Client: The target is the bacterial FAD assembly factor SdhE: MQDLKRLRWQCRRGVKELDAVLCAYLDSYYVASSPSDQHLFSELLALEDDLLIACFFAKNFPEKEELKPLVEKIRSTFVG

My starting design is this 90-residue minibinder: SERRRRFRRYIRLFERAVRRMQRKRAAGLPSNITLQALYNIMVFIIRKFGGEDAEDYIAEYLRLAAAAGNDEEALIDIMRRILEEAEERQ

The predicted pose of the binder on its target:
Amino acid sequence: MQDLKRLRWQCRRGVKELDAVLCAYLDSYYVASSPSDQHLFSELLALEDDLLIACFFAKNFPEKEELKPLVEKIRSTFVG
Amino acid sequence: SERRRRFRRYIRLFERAVRRMQRKRAAGLPSNITLQALYNIMVFIIRKFGGEDAEDYIAEYLRLAAAAGNDEEALIDIMRRILEEAEERQ
């Protein structure tokens, strides 16, 4: 089980739109998600903020193919 | 103001994405940050912070971009200009 307190600190990028989306996923999906998806979320949080903005708000995809389904899920669920 | 400070922070994130794409281009590598992605980031920022005039700024970009054609550097410079104009009016 990942340390939720640590993950929440990592979700707080100081960019309001990112904080909202990342925290919403952590609160709504993370605990019940598979160990594979939990690890992928950790990897997603390691990306720099410009890449996260591009993924969530600019219809762009991460370079790692493994992150694409997670990005699509977050975008479709929490981003209009 | 805090709103203007946040606006400048997002403009710095736009510039980071530009530099990321330019580094890939200079190395002869494909970039997952595309010109379309940069436009979408600009639109996102303008709609968030540009106020009642947001759509006017986007329309101005499209008008200037039509004159620039396929010149990627010129298009990026127009995006910068639009972001700066919108920020200065806040």

Where do they meet?

Consultant: The binder's first helix runs from the target's Gly14 to Glu17 stretch across to an acidic patch, Glu48 to Asp50. Its second helix lies against the target's Ile53, Ala54, Phe57 and Ala58, and the connecting loop reaches the target's Asn60 to Glu63. All structures and outcomes here come from computational prediction, with nothing measured in a lab. Each round mutates the binder and compares it with the reference, the best design so far.

Client: Can a variant with Arg6→Phe, Ala17→Arg and Ile41→Arg out-bind the starting design?

Consultant: No, it is predicted to fall far short, with no reliable placement on the target. Arg6 had formed a salt bridge with target Glu17, Ala17 grazed target Asp50, and Ile41 rested on target Ile53 and Ala54. Putting a charge against that nonpolar patch may be costly, but any of the three mutations could be responsible.

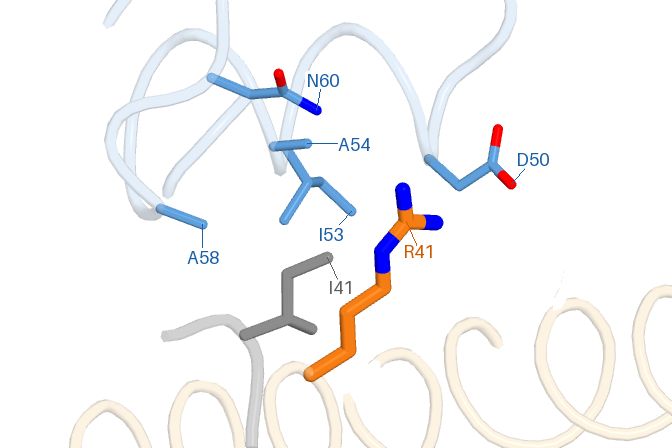
Ile41→Arg near target Ile53, Ala54 and Ala58, with the old side chain gray, the new one orange and target residues blue. Dashes in these pictures mark polar contacts in a single prediction; the discussion ignores those that don't recur across predictions.

Client: Does Arg9→Ser represent an improvement?

Consultant: No, predicted binding is neither better nor worse, so the reference stays. Arg9, in the first helix, hydrogen-bonds to the backbone of target Gly14, while serine makes no lasting contact. That bond appears dispensable.

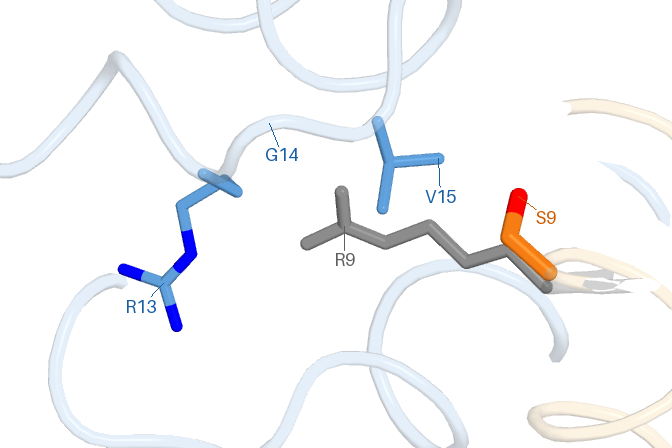
Arg9→Ser beside target Arg13, Gly14 and Val15.

Client: Is binding worse or better with Ile41→Met alone?

Consultant: Better, by prediction, and this becomes the reference. Isoleucine touches target Ile53 and Ala54, whereas methionine touches only Ile53. An unbranched, flexible nonpolar chain may fit more comfortably, though the contacts alone don't explain the gain.

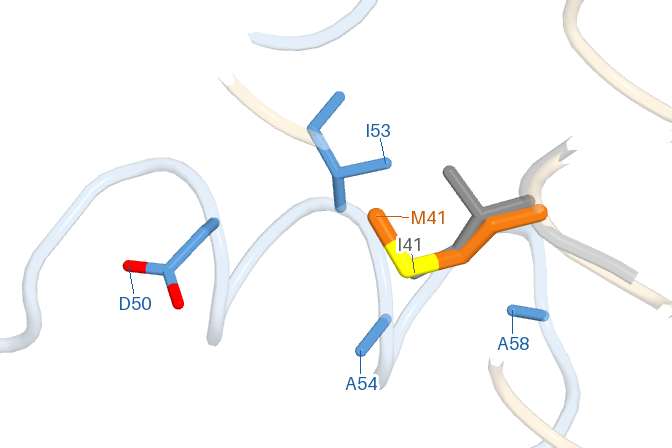
Ile41→Met with target Asp50, Ile53, Ala54 and Ala58.

Client: Would Arg20→Thr be expected to raise or lower binding?

Consultant: Lower it, most likely. Arg20 reaches from the first helix to form salt bridges with target Glu48 and Asp50 and lean on Leu51. Short, neutral threonine only touches Asp50. The binder shifts, and its Arg6 loses the salt bridge to target Glu17 while its Arg9 gains one. Arg20 seems to help hold the pose.

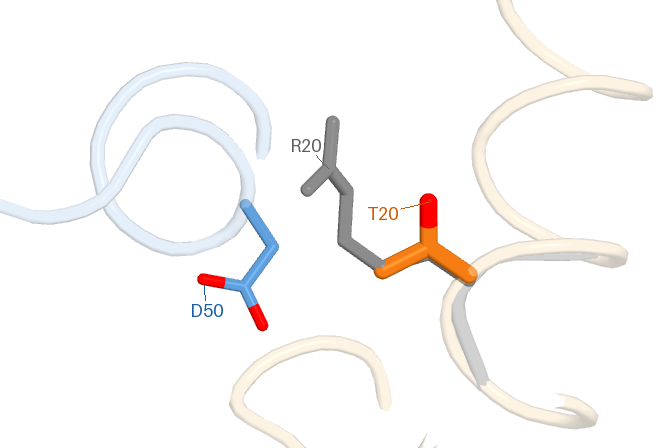
Arg20→Thr near target Asp50, with the old binder laid onto the new pose.

Client: Can Arg20→Asn, Met41→Lys and Lys48→Arg together beat the reference?

Consultant: No, the prediction is far worse and yields no trustworthy pose. Asparagine removes the charge facing the target's acidic patch, and lysine puts one where Met41 met target Ile53. Both are plausible liabilities. Arginine retains the charge with which Lys48 paired with target Glu17, but its own effect is unknown.

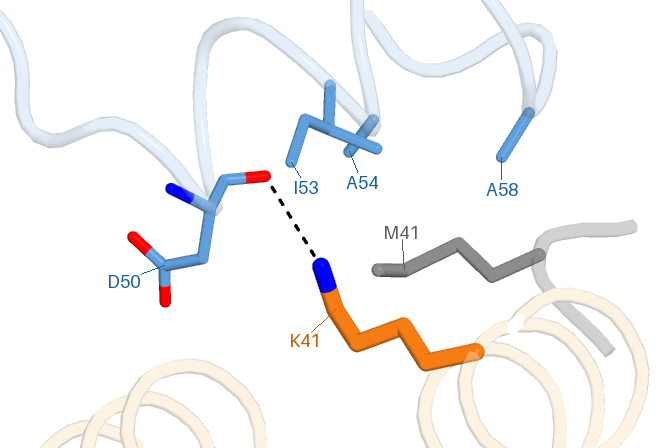
Met41→Lys near target Asp50, Ile53, Ala54 and Ala58.

Client: Do Tyr10→Lys and Leu13→Phe, both in the first helix, improve binding?

Consultant: No, a large regression is predicted. Tyr10 lies against target Val15 and hydrogen-bonds to Glu17, while lysine finds no steady partner. Leu13 touches target Val15, Asp49 and Asp50, but phenylalanine meets Glu17, Ile53 and Phe57 in a different pose. Losing the tyrosine may unseat the helix, though the two mutations can't be separated.

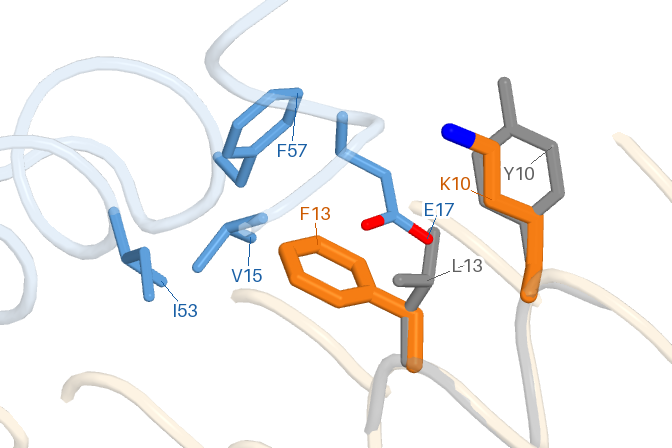
Leu13→Phe and Tyr10→Lys with target Val15, Glu17, Ile53 and Phe57, the old binder laid onto the new pose.

Client: Is binding worse or better with Phe44→Arg?

Consultant: Far worse, as modelled. Phe44, in the second helix, rests against target Glu17 and Phe57. Arginine still touches Phe57 and even adds a salt bridge to Glu17. The likely lesson is that a new charge pair cannot replace an aromatic ring against this hydrophobic surface.

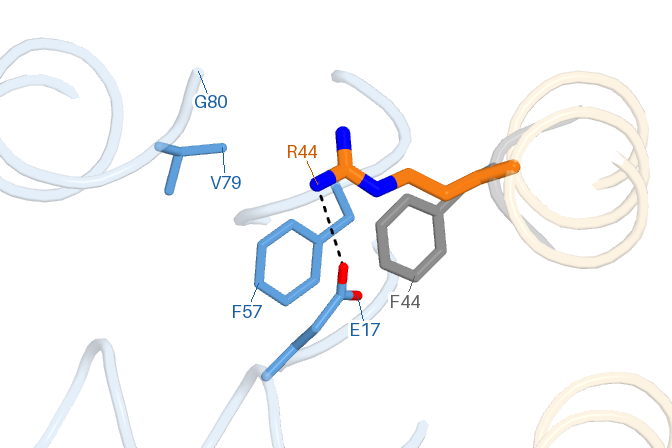
Phe44→Arg with target Glu17 and Phe57.

Client: Should Arg9→Asp with Arg16→Lys raise or lower binding?

Consultant: Raise it, most likely, and both carry forward. Aspartate gives up Arg9's hydrogen bonds to the backbone of target Arg13 and Gly14, at a position that already looked dispensable. The binder's Arg16 merely touched target Asp50, whereas lysine also forms a salt bridge with target Glu48. That could explain the gain, but neither mutation is tested alone.

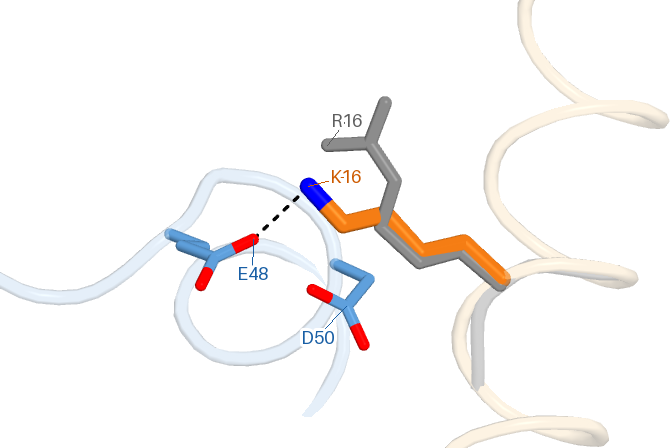
Arg16→Lys beside target Glu48 and Asp50.

Client: Can the variant with Ala17→Ile and Ala37→Phe out-bind this reference?

Consultant: No, it is predicted to fall far short, and no dependable pose emerges. Ala17 in the first helix brushes target Asp50, and Ala37 in the second sits against target Asn60. The larger side chains may simply lack room, at one position or both.

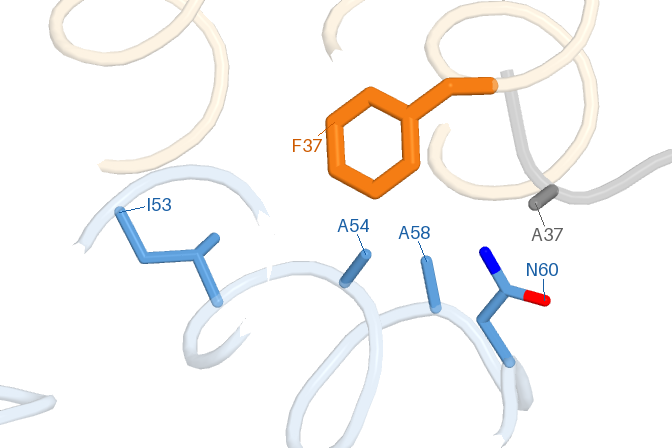
Ala37→Phe near target Ile53, Ala54, Ala58 and Asn60.

Client: Are Lys16→Ala, Asn32→Gln and Ile33→Thr an improvement?

Consultant: No, they bring a large predicted regression. Alanine loses the salt bridge to target Glu48. In the binder's loop, glutamine keeps a backbone hydrogen bond to target Asn60 but loses Asn32's bond to the Phe61 backbone. Threonine only skims target Leu51, where Ile33 had rested. Several small losses may add up.

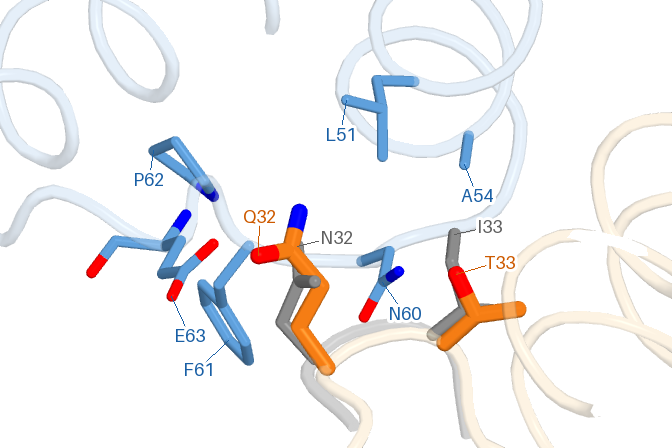
Asn32→Gln and Ile33→Thr near target Leu51, Asn60, Phe61 and Glu63.

Client: Is binding worse or better with Val18→Ala, Ala37→Val and Lys48→Met?

Consultant: Better in the prediction, so all three join the reference. Position 18 has no steady target contact either way. Valine offers a little more nonpolar surface to target Asn60, and methionine stays against target Glu17 without Lys48's salt bridge. The binder's Arg20 also settles against target Asp50, and its Asn32 trades a hydrogen bond to Asn60 for one to the Pro62 backbone. No single mutation can take the credit.

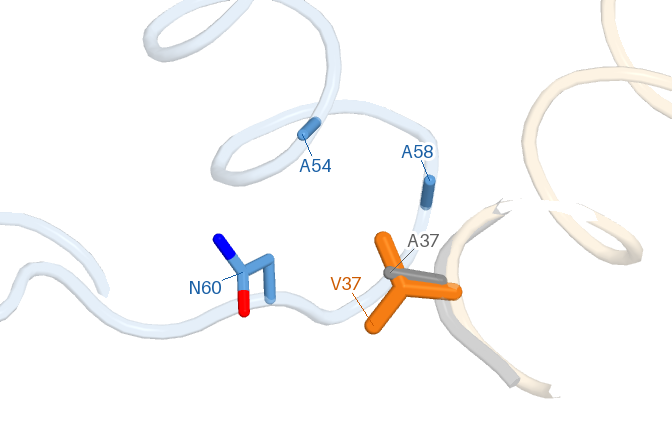
Ala37→Val with target Ala54, Ala58 and Asn60.

Client: Would you expect Arg6→Lys and Tyr10→Glu to raise or lower binding?

Consultant: Lower it sharply, most likely, and the binder has no convincing placement. Arg6 had paired with target Glu17, while Tyr10 hydrogen-bonded to that residue and covered target Val15 and Ile53. Lysine preserves the charge, but glutamate removes the ring and puts an acid near an acid, making it the likelier suspect.

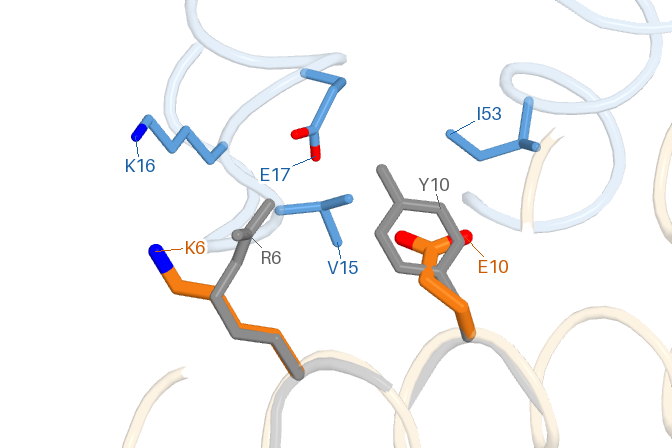
Tyr10→Glu and Arg6→Lys near target Val15, Lys16, Glu17 and Ile53, the variant laid onto the earlier design's pose.

Client: Can Leu13→Tyr with Ala17→Val out-bind the reference?

Consultant: No, it is a predicted tie, and neither is kept. Tyrosine touches target Val15, Asp50 and Ile53, where leucine touched Asp49 and Asp50. Valine lies against target Asp50 and Ala54, in place of Ala17's backbone hydrogen bond to Asp50. So position 13 can take a ring, at least in this pairing, which points toward the loss of Tyr10 as the earlier problem.

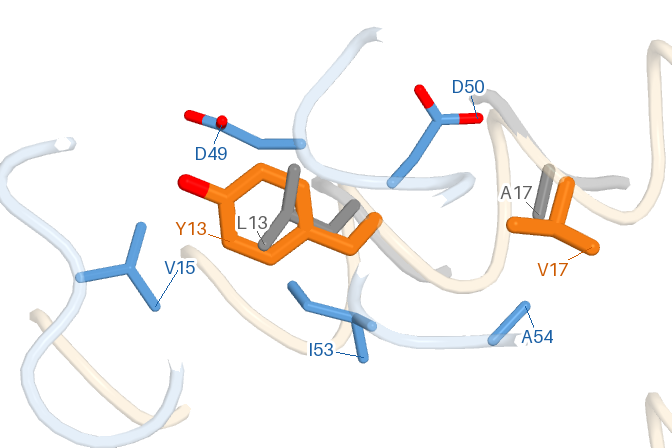
Leu13→Tyr and Ala17→Val with target Val15, Asp49, Asp50, Ile53 and Ala54.

Client: Do Ala17→Arg, Val37→His and Met41→Tyr represent an improvement?

Consultant: No, a large regression is expected, with no credible pose. In the reference, Ala17 meets target Asp50, Val37 meets Asn60, and Met41 now rests on Ala54 and Ala58. Every replacement is bulkier, so crowding at the center of the interface is a reasonable guess.

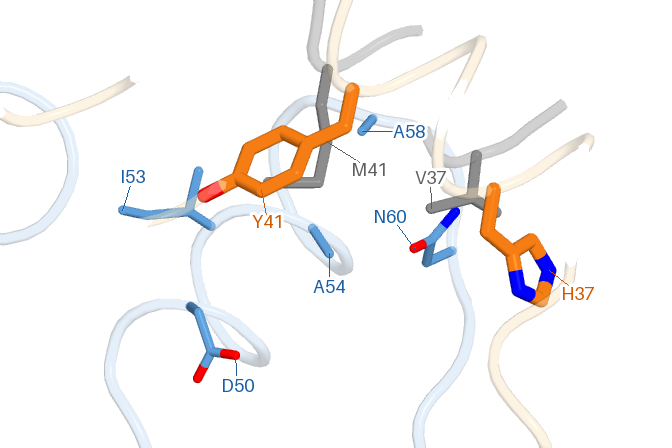
Met41→Tyr and Val37→His near target Ile53, Ala54, Ala58 and Asn60.

Client: Is binding worse or better with Arg20→Val and Lys24→Tyr?

Consultant: Much worse, by prediction. Valine hardly reaches target Asp50 and loses the salt bridges to it and Glu48. Tyrosine turns Lys24's salt bridge with target Glu63 into a hydrogen bond. This end of the first helix faces acids, so removing its positive charges probably hurts, in keeping with Arg20→Thr.

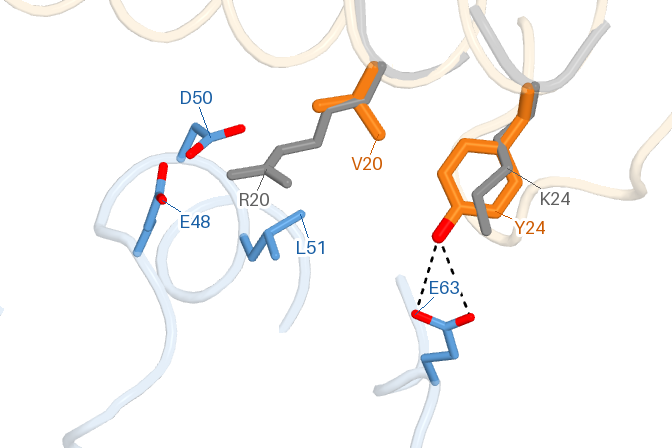
Arg20→Val and Lys24→Tyr with target Glu48, Asp50, Leu51 and Glu63.

Client: Would Ile33→Glu with Phe44→Lys be expected to raise or lower binding?

Consultant: Lower it, most likely. Ile33 only grazes target Leu51 and Asn60, but glutamate brings a negative charge close to target Asp50 and Glu63. Lysine still touches target Phe57, though without Phe44's ring. Both repulsion and poorer hydrophobic contact could contribute.

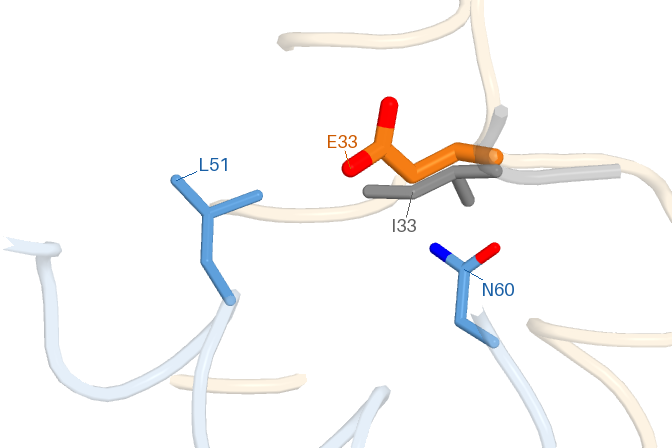
Ile33→Glu near target Leu51 and Asn60.

Client: Can Asn32→Ser, Val37→Ala and Arg89→Ala together out-bind the reference?

Consultant: No, they tie in the prediction, so the reference stands. Serine makes a backbone hydrogen bond to target Asn60 in place of Asn32's bonds to Phe61 and Pro62. Alanine at 37 still touches Asn60, and position 89, in the fourth helix, has no lasting target contact. The binder's Lys24 loses its salt bridge to target Glu63, while its Ile33 regains Leu51. The loop seems to have more than one workable arrangement.

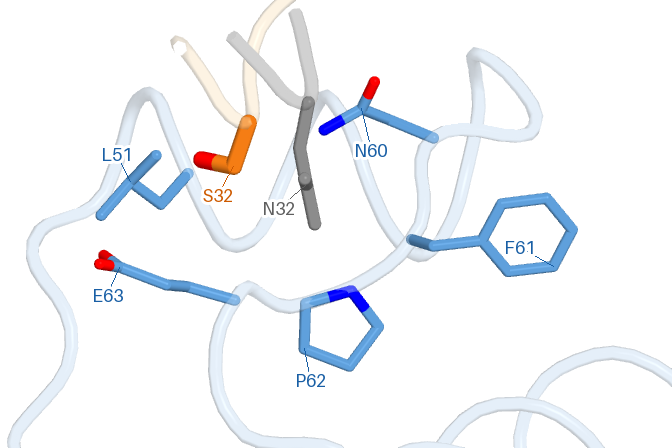
Asn32→Ser with target Asn60, Phe61, Pro62 and Glu63.

Client: Do Asn40→Phe, Phe44→Asn and Met48→Asp, along the second helix, make an improvement?

Consultant: No, the predicted regression is large and the pose changes. Phenylalanine at 40 touches target Ala58 but cannot make Asn40's hydrogen bond to its backbone. Asparagine at 44 swaps ring contact with target Phe57 for a bond to its backbone. Aspartate loses Met48's contact with target Glu17, perhaps through repulsion. The loss fits the earlier Phe44 results, though all three may contribute.

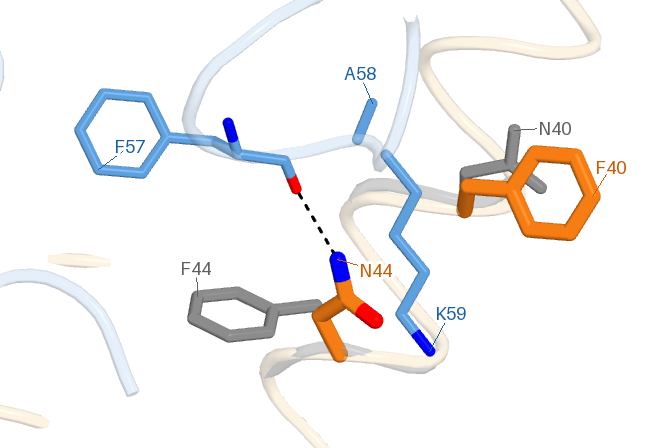
Phe44→Asn and Asn40→Phe near target Phe57, Ala58 and Lys59, the old binder laid onto the new pose.

Client: Is binding worse or better with Arg6→Glu, Arg20→Lys and Met48→Tyr?

Consultant: Worse, as computed. Glutamate gives up Arg6's salt bridge to target Glu17 and only brushes target Lys16. Lysine at 20 keeps the salt bridges to target Glu48 and Asp50. Tyrosine at 48 adds a hydrogen bond to Glu17, while the binder's Tyr10 moves its own bond to that residue's backbone and leaves target Ile53. Disruption around Glu17 is a plausible but unproven cause.

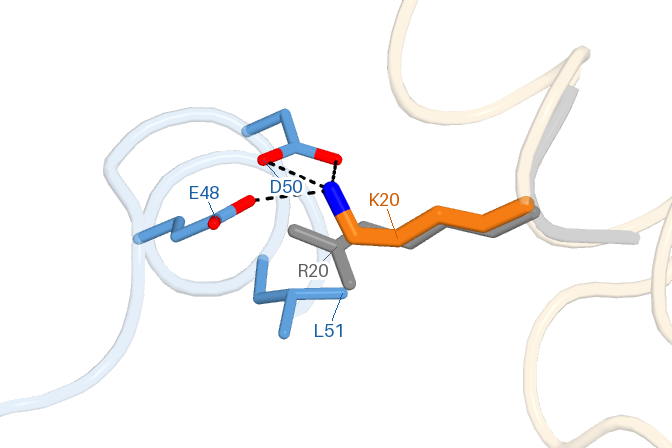
Arg20→Lys with target Glu48, Asp50 and Leu51.

Client: Which design is best overall?

Consultant: The one carrying Arg9→Asp, Arg16→Lys, Val18→Ala, Ala37→Val, Ile41→Met and Lys48→Met. It is predicted to bind far better than the start, with a confidently modelled interface. Its sequence is: SERRRRFRDYIRLFEKAARRMQRKRAAGLPSNITLQVLYNMMVFIIRMFGGEDAEDYIAEYLRLAAAAGNDEEALIDIMRRILEEAEERQ

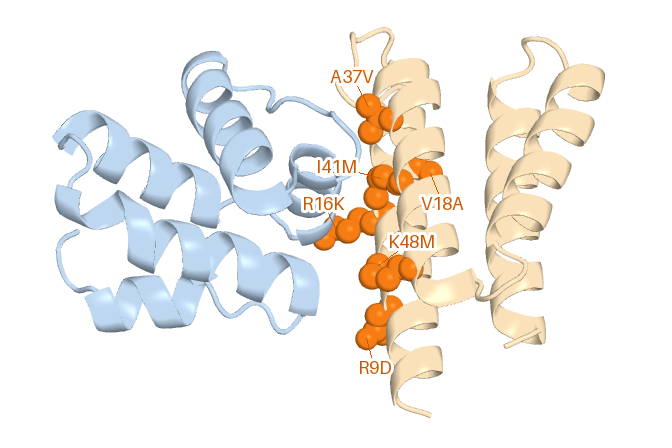
The final complex, target pale blue and binder pale orange, with side chains that differ from the start as orange spheres.

Client: What does this target want from a binder?

Consultant: The predictions favor a nonpolar center flanked by positive charges. On the binder, that means aromatic Phe44 against target Phe57, flexible Met41 over target Ala54 and Ala58, and small residues such as alanine or valine at 17 and 37. Long, positive side chains at 16 and 20 suit target Glu48 and Asp50. Around target Glu17, the favored arrangement is binder Arg6, Tyr10 and Met48, while binder Asn32 and Asn40 hydrogen-bond to the target's backbone. Binder positions 9, 13 and 32 allow some variation.

The predictions argue most directly against shortening Arg20 to a neutral residue or replacing Phe44 with a charged one. On evidence from combined mutations only, they also disfavor losing Tyr10, charge at 41, bulk at 17 or 37, and acids facing the target's own acids.